# Changing a nanobody against a probable molybdenum cofactor guanylyltransferase

We began with a 118-residue nanobody, modelled against the helices, strands and loops of a probable molybdenum cofactor guanylyltransferase from Virgibacillus. Every structure here was computed, and every outcome reflects a predicted interface, with no affinity ever measured.

Target sequence: MDTCGVILSGGKSRRMGTNKSLLKIGNQTVINRIFFELMKVTNCLSIVTHQPQLYNDLPARFVTDRYQESGPLAGIEAALYYNKADVFIITACDMPFIQYPILQYMIDNLEDYDGVVPVYQTYMHPLAAVYKKSVLEEVQKQLDKGERKVTGFFEEMNIRFIHDFHGFPRDQVERHFFNMNTPEQYEHAKTMRLV

Starting nanobody: EVQLVESGGGLVQPGGSLRLSCAASGYTFSSSYHGWYRQAPGKGREFVAAISSSGNTDYADSVKGRFTISRDNSKNTVYLQMNSLRAEDTAVYYCAAYIYSDSGDPYWGQGTQVTVSS

This is the structural model for those sequences.
Amino acid sequence: MDTCGVILSGGKSRRMGTNKSLLKIGNQTVINRIFFELMKVTNCLSIVTHQPQLYNDLPARFVTDRYQESGPLAGIEAALYYNKADVFIITACDMPFIQYPILQYMIDNLEDYDGVVPVYQTYMHPLAAVYKKSVLEEVQKQLDKGERKVTGFFEEMNIRFIHDFHGFPRDQVERHFFNMNTPEQYEHAKTMRLV
Amino acid sequence: EVQLVESGGGLVQPGGSLRLSCAASGYTFSSSYHGWYRQAPGKGREFVAAISSSGNTDYADSVKGRFTISRDNSKNTVYLQMNSLRAEDTAVYYCAAYIYSDSGDPYWGQGTQVTVSS
């Protein structure tokens, strides 16, 4: 089963006023940190971006949205459309400290489902999740109807929601699910980063 | 064309050391990322170590403190220094090169066997 690691680079955050993917934590940008972590769990690496020139130091396949102004769901569509893999690990730059053992855990729980989406502290994380290529047609159908919600295809697909992370160290789980969407969270991330 | 040739594998006793080399050609070595992966019989391929174009490194937990990845841009070569070897380190070790490409896949070497046995 071929797996592709995908980074949705995103654009400028309204609350951050800048491109989160290029913020540095220690000596590495957010996107480089995610890239390195994905190397631990997958061989195929792809970045969804409208501005590949920003990432010329990253040796990934760059793809861009085919559905204009359609949000992260369009990013998922592009990743699945252009890359030849069976399974896709979707990540985004608002979660700079994803952890490969947790990504592998989600892959191992994929089984016959179409996707695995983690739920942590009551929040669903569909942009830190695993999907089979089989979701592509339904994603395209939702986008054709003008749907922009990332979860818009879930009702038509067999999605497994995972709530239990007790098999991992508490601090590892907290790092994995840390969201960085504000300058205060970025300052916090700089004290968490560690290595 | 991209070529990666591993060498330096062999038979070694527990607690011993080996240095693997990966000689690269056919691409701009200084701008690429590299990794070492290994595959034991009957198991999937697993990550061992990675090094960025700027020299940042990362390691699997199972090898931290024992293995060191490095690169020599003047020789187009990636190394894996393996110390304090254990029986569970027995595997075929593969060098991977992450290069800008249309496929997103890395390029692989043919692998070199490392056997840790008394």

Numbering runs sequentially along each chain, without an antibody scheme. The binder's Tyr33, in CDR1, and Ala50, Ser52 and Asn56, in CDR2, gathered around the target's helical Phe36. Binder Asp58 formed a salt bridge with target Lys40, while framework Tyr37 and Phe47 met target Met39 and Lys40 respectively. CDR3 ran past the target's Asn43, Leu45 and Arg61, hydrogen bonding to the last two. A script made each variant from the current lead, initially this design.

## Asn56 to Ile

The predicted binding outcome for Asn56 to Ile, compared with the starting design, was a gain. Both side chains at this CDR2 position lay against the target's Gln28 and Phe36. With the same neighbours, the likely explanation is that a hydrocarbon suited the aromatic surface better than an amide, which is costly to pull from water. Ile56 was carried forward.

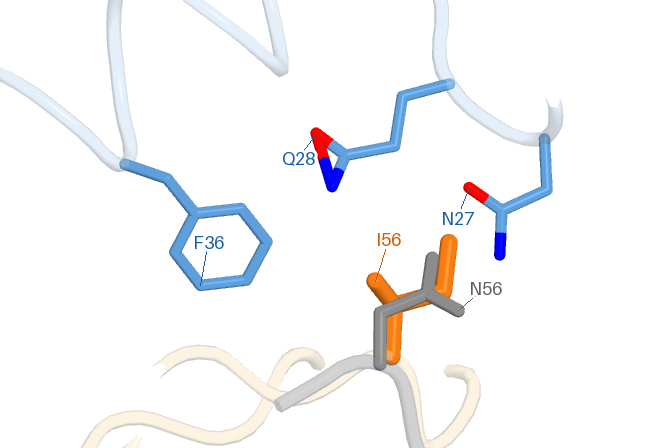
Asn56 to Ile beside target Asn27, Gln28 and Phe36, with the old side chain gray, the new one orange and target residues blue. Only one of the repeated predictions is pictured each time, with dashes for its possible hydrogen bonds; the description keeps to bonds found in a majority of the models.

## Ile99 to Trp

Following Ile99 to Trp, predicted binding was essentially unaltered. Either side chain at this CDR3 position only grazed the target's Pro59, so the large ring apparently found little to cover. Binder Ile56 and Tyr100 picked up contacts, but the lead stood.

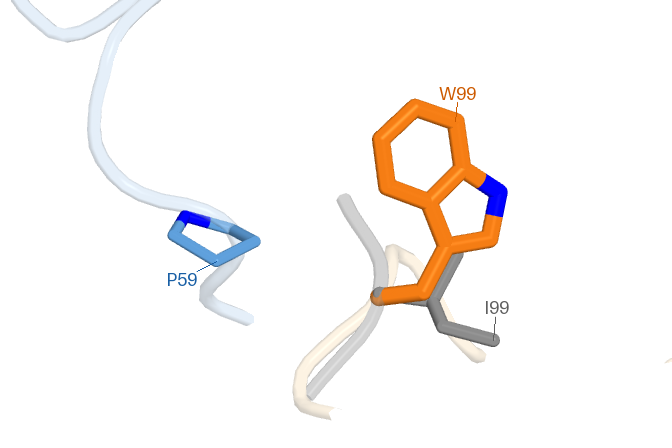
Ile99 to Trp near target Pro59.

## Tyr33 to Ile, Tyr59 to Glu and Asp105 to Trp

The outcome of Tyr33 to Ile, Tyr59 to Glu and Asp105 to Trp for predicted engagement was a loss. Ile33 kept the target's Phe35, Phe36 and Pro59 and reached Met39, but gave up Leu58 and the tyrosine's hydrogen bond to Asn32. Glu59, in CDR2, lost a faint contact with target Lys40, while Trp105, in CDR3, settled against target Asn43, Cys44 and Leu45. Losing the aromatic ring at 33 may have mattered, but the changes were not separated.

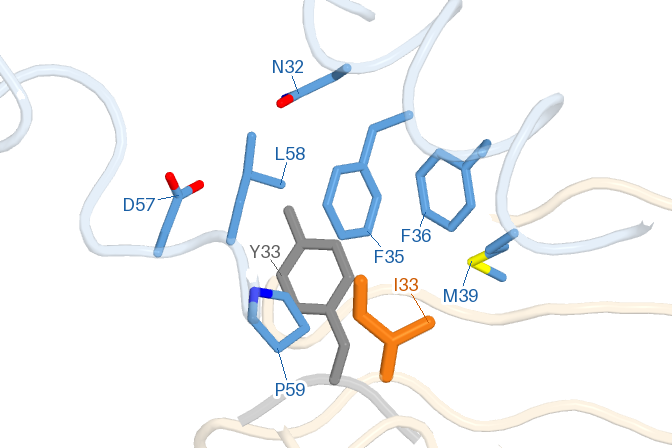
Tyr33 to Ile among target residues including Asn32, Phe35, Phe36 and Pro59.

## Asp58 to Asn, Ile99 to Thr and Ser103 to Asn

With the current lead as the baseline, Asp58 to Asn, Ile99 to Thr and Ser103 to Asn sharply lowered predicted affinity. The complex could no longer be placed reliably, leaving no new contacts to read. Asp58 had paired with target Lys40, whereas the two CDR3 residues had been marginal. Removing that charge is a plausible cause, though unproven in a triple change.

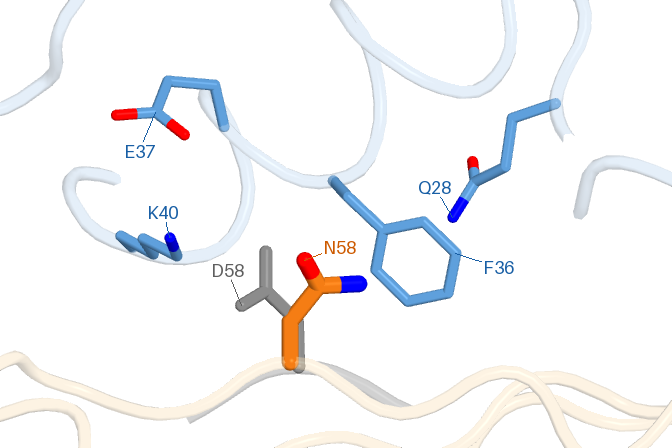
Asp58 to Asn with target Gln28, Phe36, Glu37 and Lys40.

## Asp58 to Trp

Against the current lead, the Asp58 to Trp variant lost heavily on predicted affinity. Again no trustworthy pose emerged, this time from a single change. Aspartate had touched target Phe36 and paired with Lys40, despite the like charge of nearby Glu37. Both replacements removed the carboxylate, suggesting that the salt bridge outweighed that repulsion, although tryptophan's bulk may also have hurt.

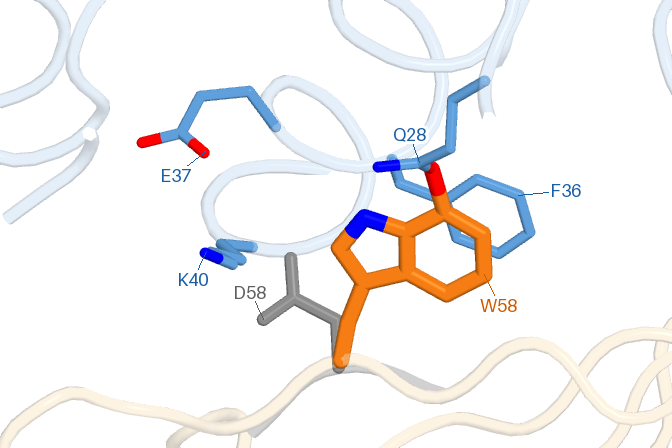
Asp58 to Trp with target Gln28, Phe36, Glu37 and Lys40.

## Ser101 to Thr

The computed binding outcome for Ser101 to Thr was a wash. This CDR3 residue traded a glancing contact with target Ala60 for one with Arg61. The extra methyl group seemed to have little to work with, and serine stayed.

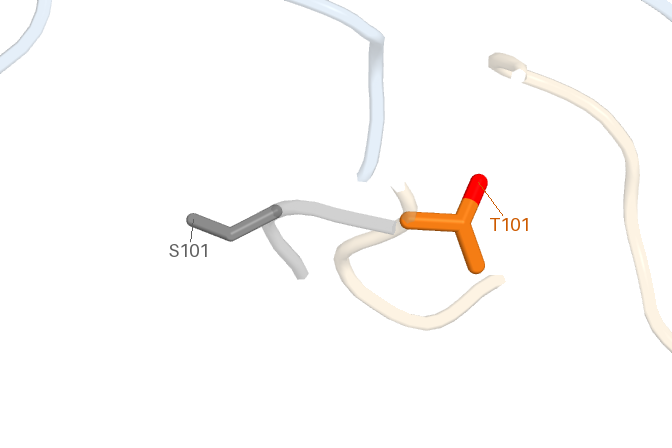
Ser101 to Thr, with the old binder laid onto the new pose and no target residue close enough to draw.

## Ser52 to Ile

Following Ser52 to Ile, predicted binding was greatly reduced. Isoleucine touched the target's Phe36, as serine had, but its neighbours shifted. Binder Tyr33 lost Phe36 and binder Ala50 lost target Met39, although other contacts appeared. I would infer that the branched side chain crowded a snug part of the interface.

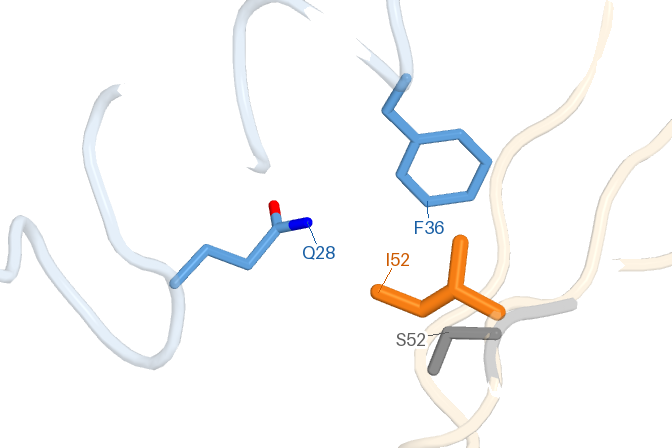
Ser52 to Ile beside target Gln28 and Phe36.

## Pro106 to Ala

The outcome of Pro106 to Ala for predicted engagement was a large improvement. Proline had rested against the target's Asn43, and alanine kept that contact while adding a backbone-to-backbone hydrogen bond. Proline has no amide hydrogen to donate, so replacing it probably let CDR3 pair more fully with the target's main chain. Binder Tyr98 also gained a hydrogen bond to the backbone of target Thr42, while binder Tyr33 lost its bond to Asn32. Ala106 joined Ile56 in the lead.

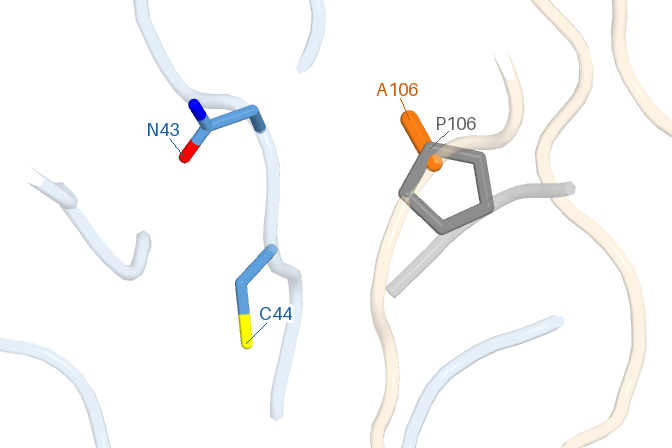
Pro106 to Ala beside target Asn43 and Cys44.

## Ile99 to Gly

With the new lead as the baseline, Ile99 to Gly kept predicted affinity about level. Glycine skimmed target Pro59 just as isoleucine had, and contacts elsewhere shifted both ways. Since tryptophan had also been neutral, this side chain seemed to contribute little. Ile99 remained.

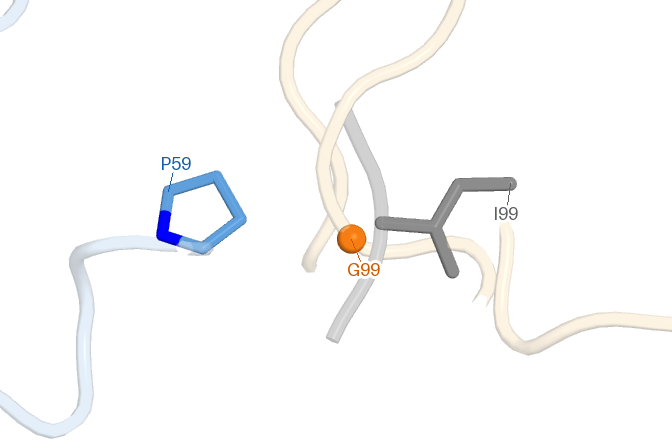
Ile99 to Gly near target Pro59.

## Ser31 to Arg

Against the current lead, the Ser31 to Arg variant roughly tied on predicted affinity. This CDR1 serine had no lasting contact, whereas arginine hydrogen bonded to the backbone of the target's Asn56. Perhaps the bond only repaid the cost of restraining a long, well-hydrated side chain. The change was not kept.

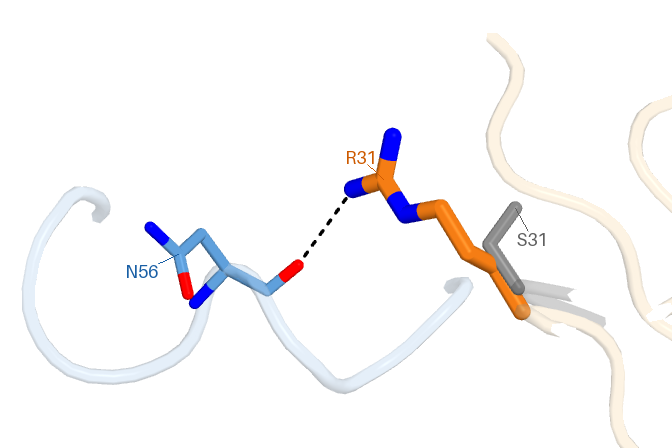
Ser31 to Arg with target Asn56.

## Asp105 to Leu

The modelled binding outcome for Asp105 to Leu was neither gain nor loss. Aspartate had brushed the target's Asn43 and Cys44, and leucine sat more firmly on Cys44. That small hydrophobic contact apparently added little, so aspartate stayed.

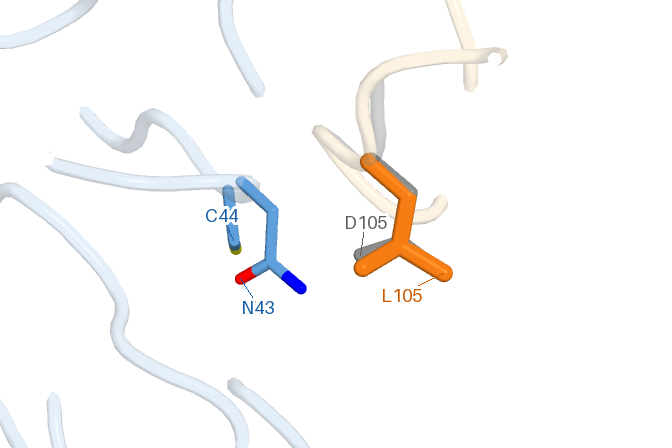
Asp105 to Leu beside target Asn43 and Cys44.

## Gly35 to Ala, Ile56 to Pro and Ala106 to Tyr

Following Gly35 to Ala, Ile56 to Pro and Ala106 to Tyr, predicted binding fell steeply. Ala35, in CDR1, lost glycine's light touch on target Met39, and Pro56 kept target Gln28 but lost Asn27 and Phe36. Tyr106 hydrogen bonded to the backbones of target Met39 and Thr42, but the main-chain bond to Asn43 disappeared. Binder Tyr98 lost its hold on those same residues, suggesting competition between the rings, though no single change can be blamed.

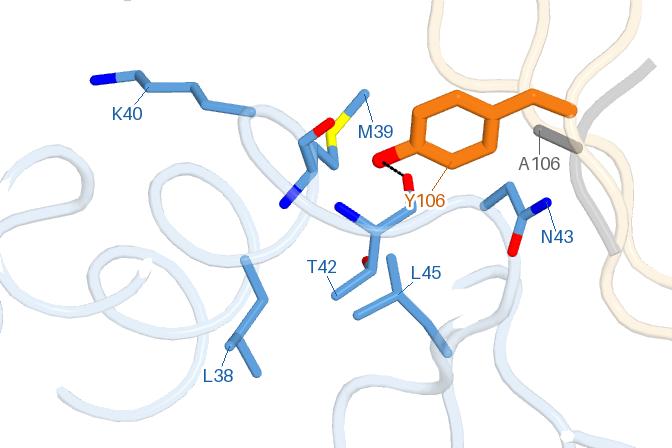
Ala106 to Tyr among target residues including Met39, Thr42 and Asn43.

## Gly35 to Tyr, Ile56 to Phe and Ala106 to Ser

The outcome of Gly35 to Tyr, Ile56 to Phe and Ala106 to Ser for predicted engagement was a large loss. Tyr35 leaned on target Met39, Ser106 preserved the backbone bond to Asn43, and binder Tyr98 gained hydrogen bonds. Phe56, however, retained only target Gln28. This variant and the previous one both lost Asn27 and Phe36 there, but both also enlarged Gly35, so the cause remained open.

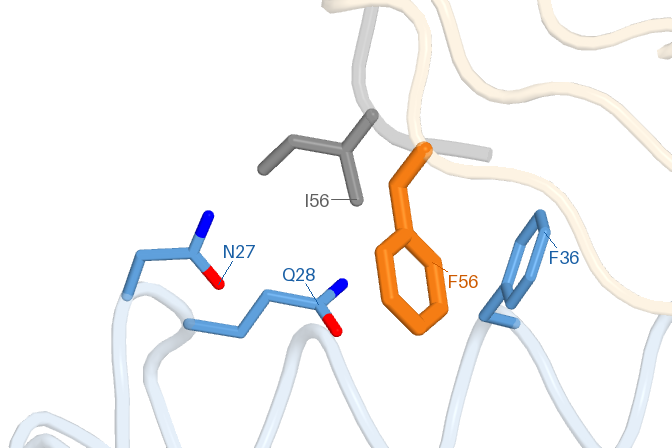
Ile56 to Phe with target Asn27, Gln28 and Phe36.

## Ser53 to His

With the current lead as the baseline, Ser53 to His left expected affinity about the same. Histidine brought this CDR2 position into fuller contact with target Asp57, which serine had scarcely reached. No salt bridge appeared, and serine was retained.

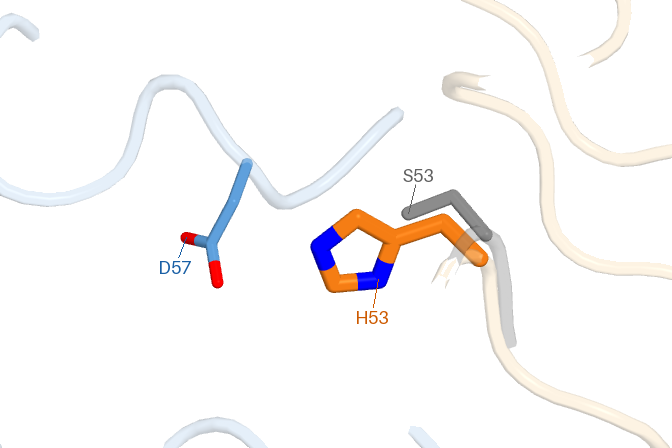
Ser53 to His beside target Asp57.

## Tyr98 to Trp, Tyr100 to Phe and Ser103 to Thr

Against the current lead, the variant with Tyr98 to Trp, Tyr100 to Phe and Ser103 to Thr won on predicted affinity. Trp98 covered the target's Met39 and Thr42 through Leu45, giving up Pro59 and the hydrogen bond to Thr42. Phe100 moved from target Phe62 to the loop spanning Asn56 to Pro59. Thr103, like serine, stayed peripheral. The two rings may have shared the surface better, but neither was tested alone. All three CDR3 changes were carried forward.

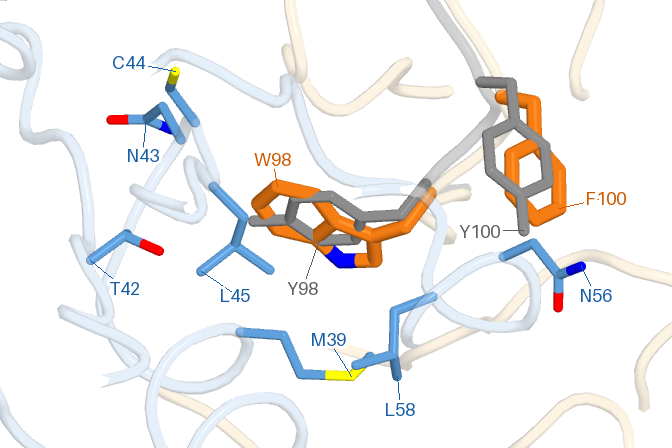
Tyr98 to Trp and Tyr100 to Phe with target residues including Met39, Asn43, Leu45, Asn56 and Leu58.

## Ala106 to Leu

The predicted binding outcome for Ala106 to Leu, compared with that lead, was a loss. Leucine kept the backbone bond to target Asn43 and added contact with it, yet binder Ala50 lost target Met39. The bond alone was evidently insufficient, and the extra bulk may have nudged the binder out of position.

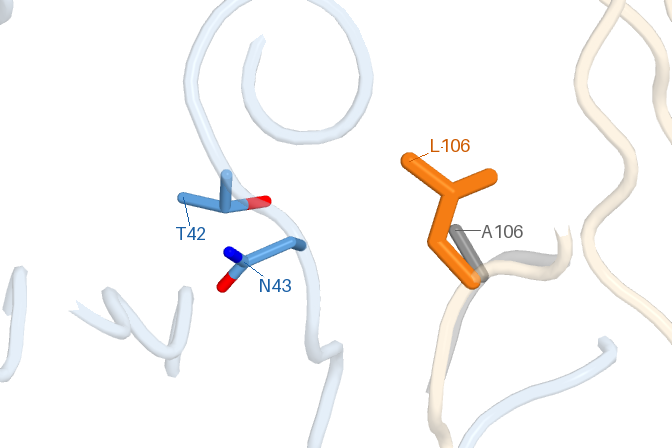
Ala106 to Leu beside target Thr42 and Asn43.

## Ala106 to Pro

Following Ala106 to Pro, predicted binding was reduced. Restoring proline removed the backbone bond to target Asn43, and binder Tyr37 lost target Lys40, although binder Phe100 gained Phe62. This reversal supported the idea that position 106 benefited from a free backbone amide.

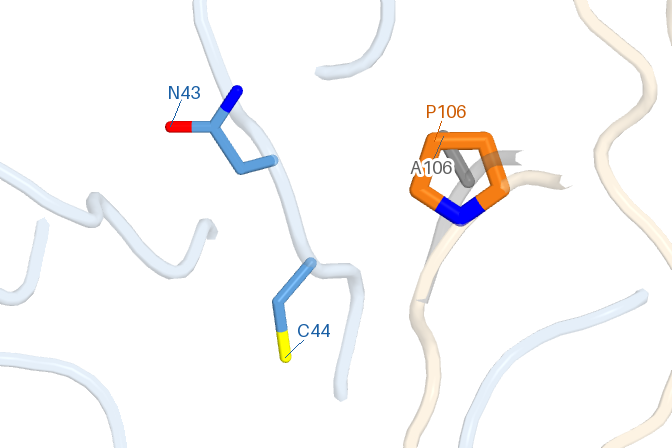
Ala106 to Pro beside target Asn43 and Cys44.

## The final design

The best design carried Ile56, Trp98, Phe100, Thr103 and Ala106. Its interface was modelled with confidence, and its predicted binding far exceeded that of the start.

Final nanobody: EVQLVESGGGLVQPGGSLRLSCAASGYTFSSSYHGWYRQAPGKGREFVAAISSSGITDYADSVKGRFTISRDNSKNTVYLQMNSLRAEDTAVYYCAAWIFSDTGDAYWGQGTQVTVSS

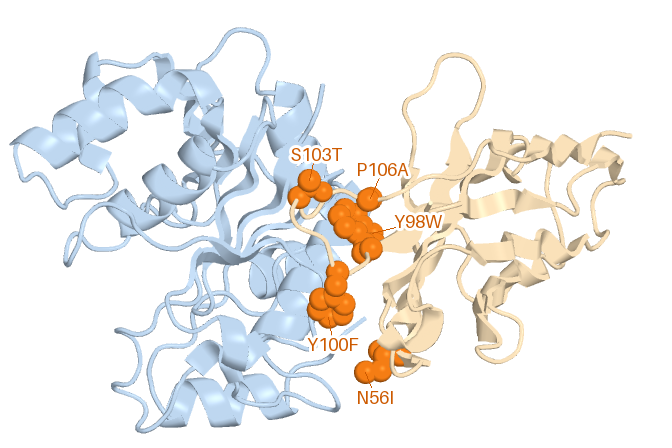
The final complex, with the target pale blue, the binder pale orange and side chains that differ from the start as orange spheres.

## What this target wants

On the target's helix, the predictions favored a compact group around Phe36 and Met39: binder Tyr33 and Ala50, a small residue at 52, and an acidic Asp58 facing Lys40. Isoleucine was preferred at 56, where it finally rested on target Asn27 and Gln28.

In CDR3, they favored backbone hydrogen bonds from binder Asp102, Gly104 and Ala106 to target Arg61, Leu45 and Asn43, with Trp98 and Phe100 supplying aromatic cover. Position 106 did best with a small side chain and a free amide.

Single changes at binder positions 31, 53, 99, 101 and 105 offered little. The predictions argued against bulk at 52, replacing Asp58, and proline or a large side chain at 106, and, less certainly, against replacing Tyr33 or enlarging Gly35.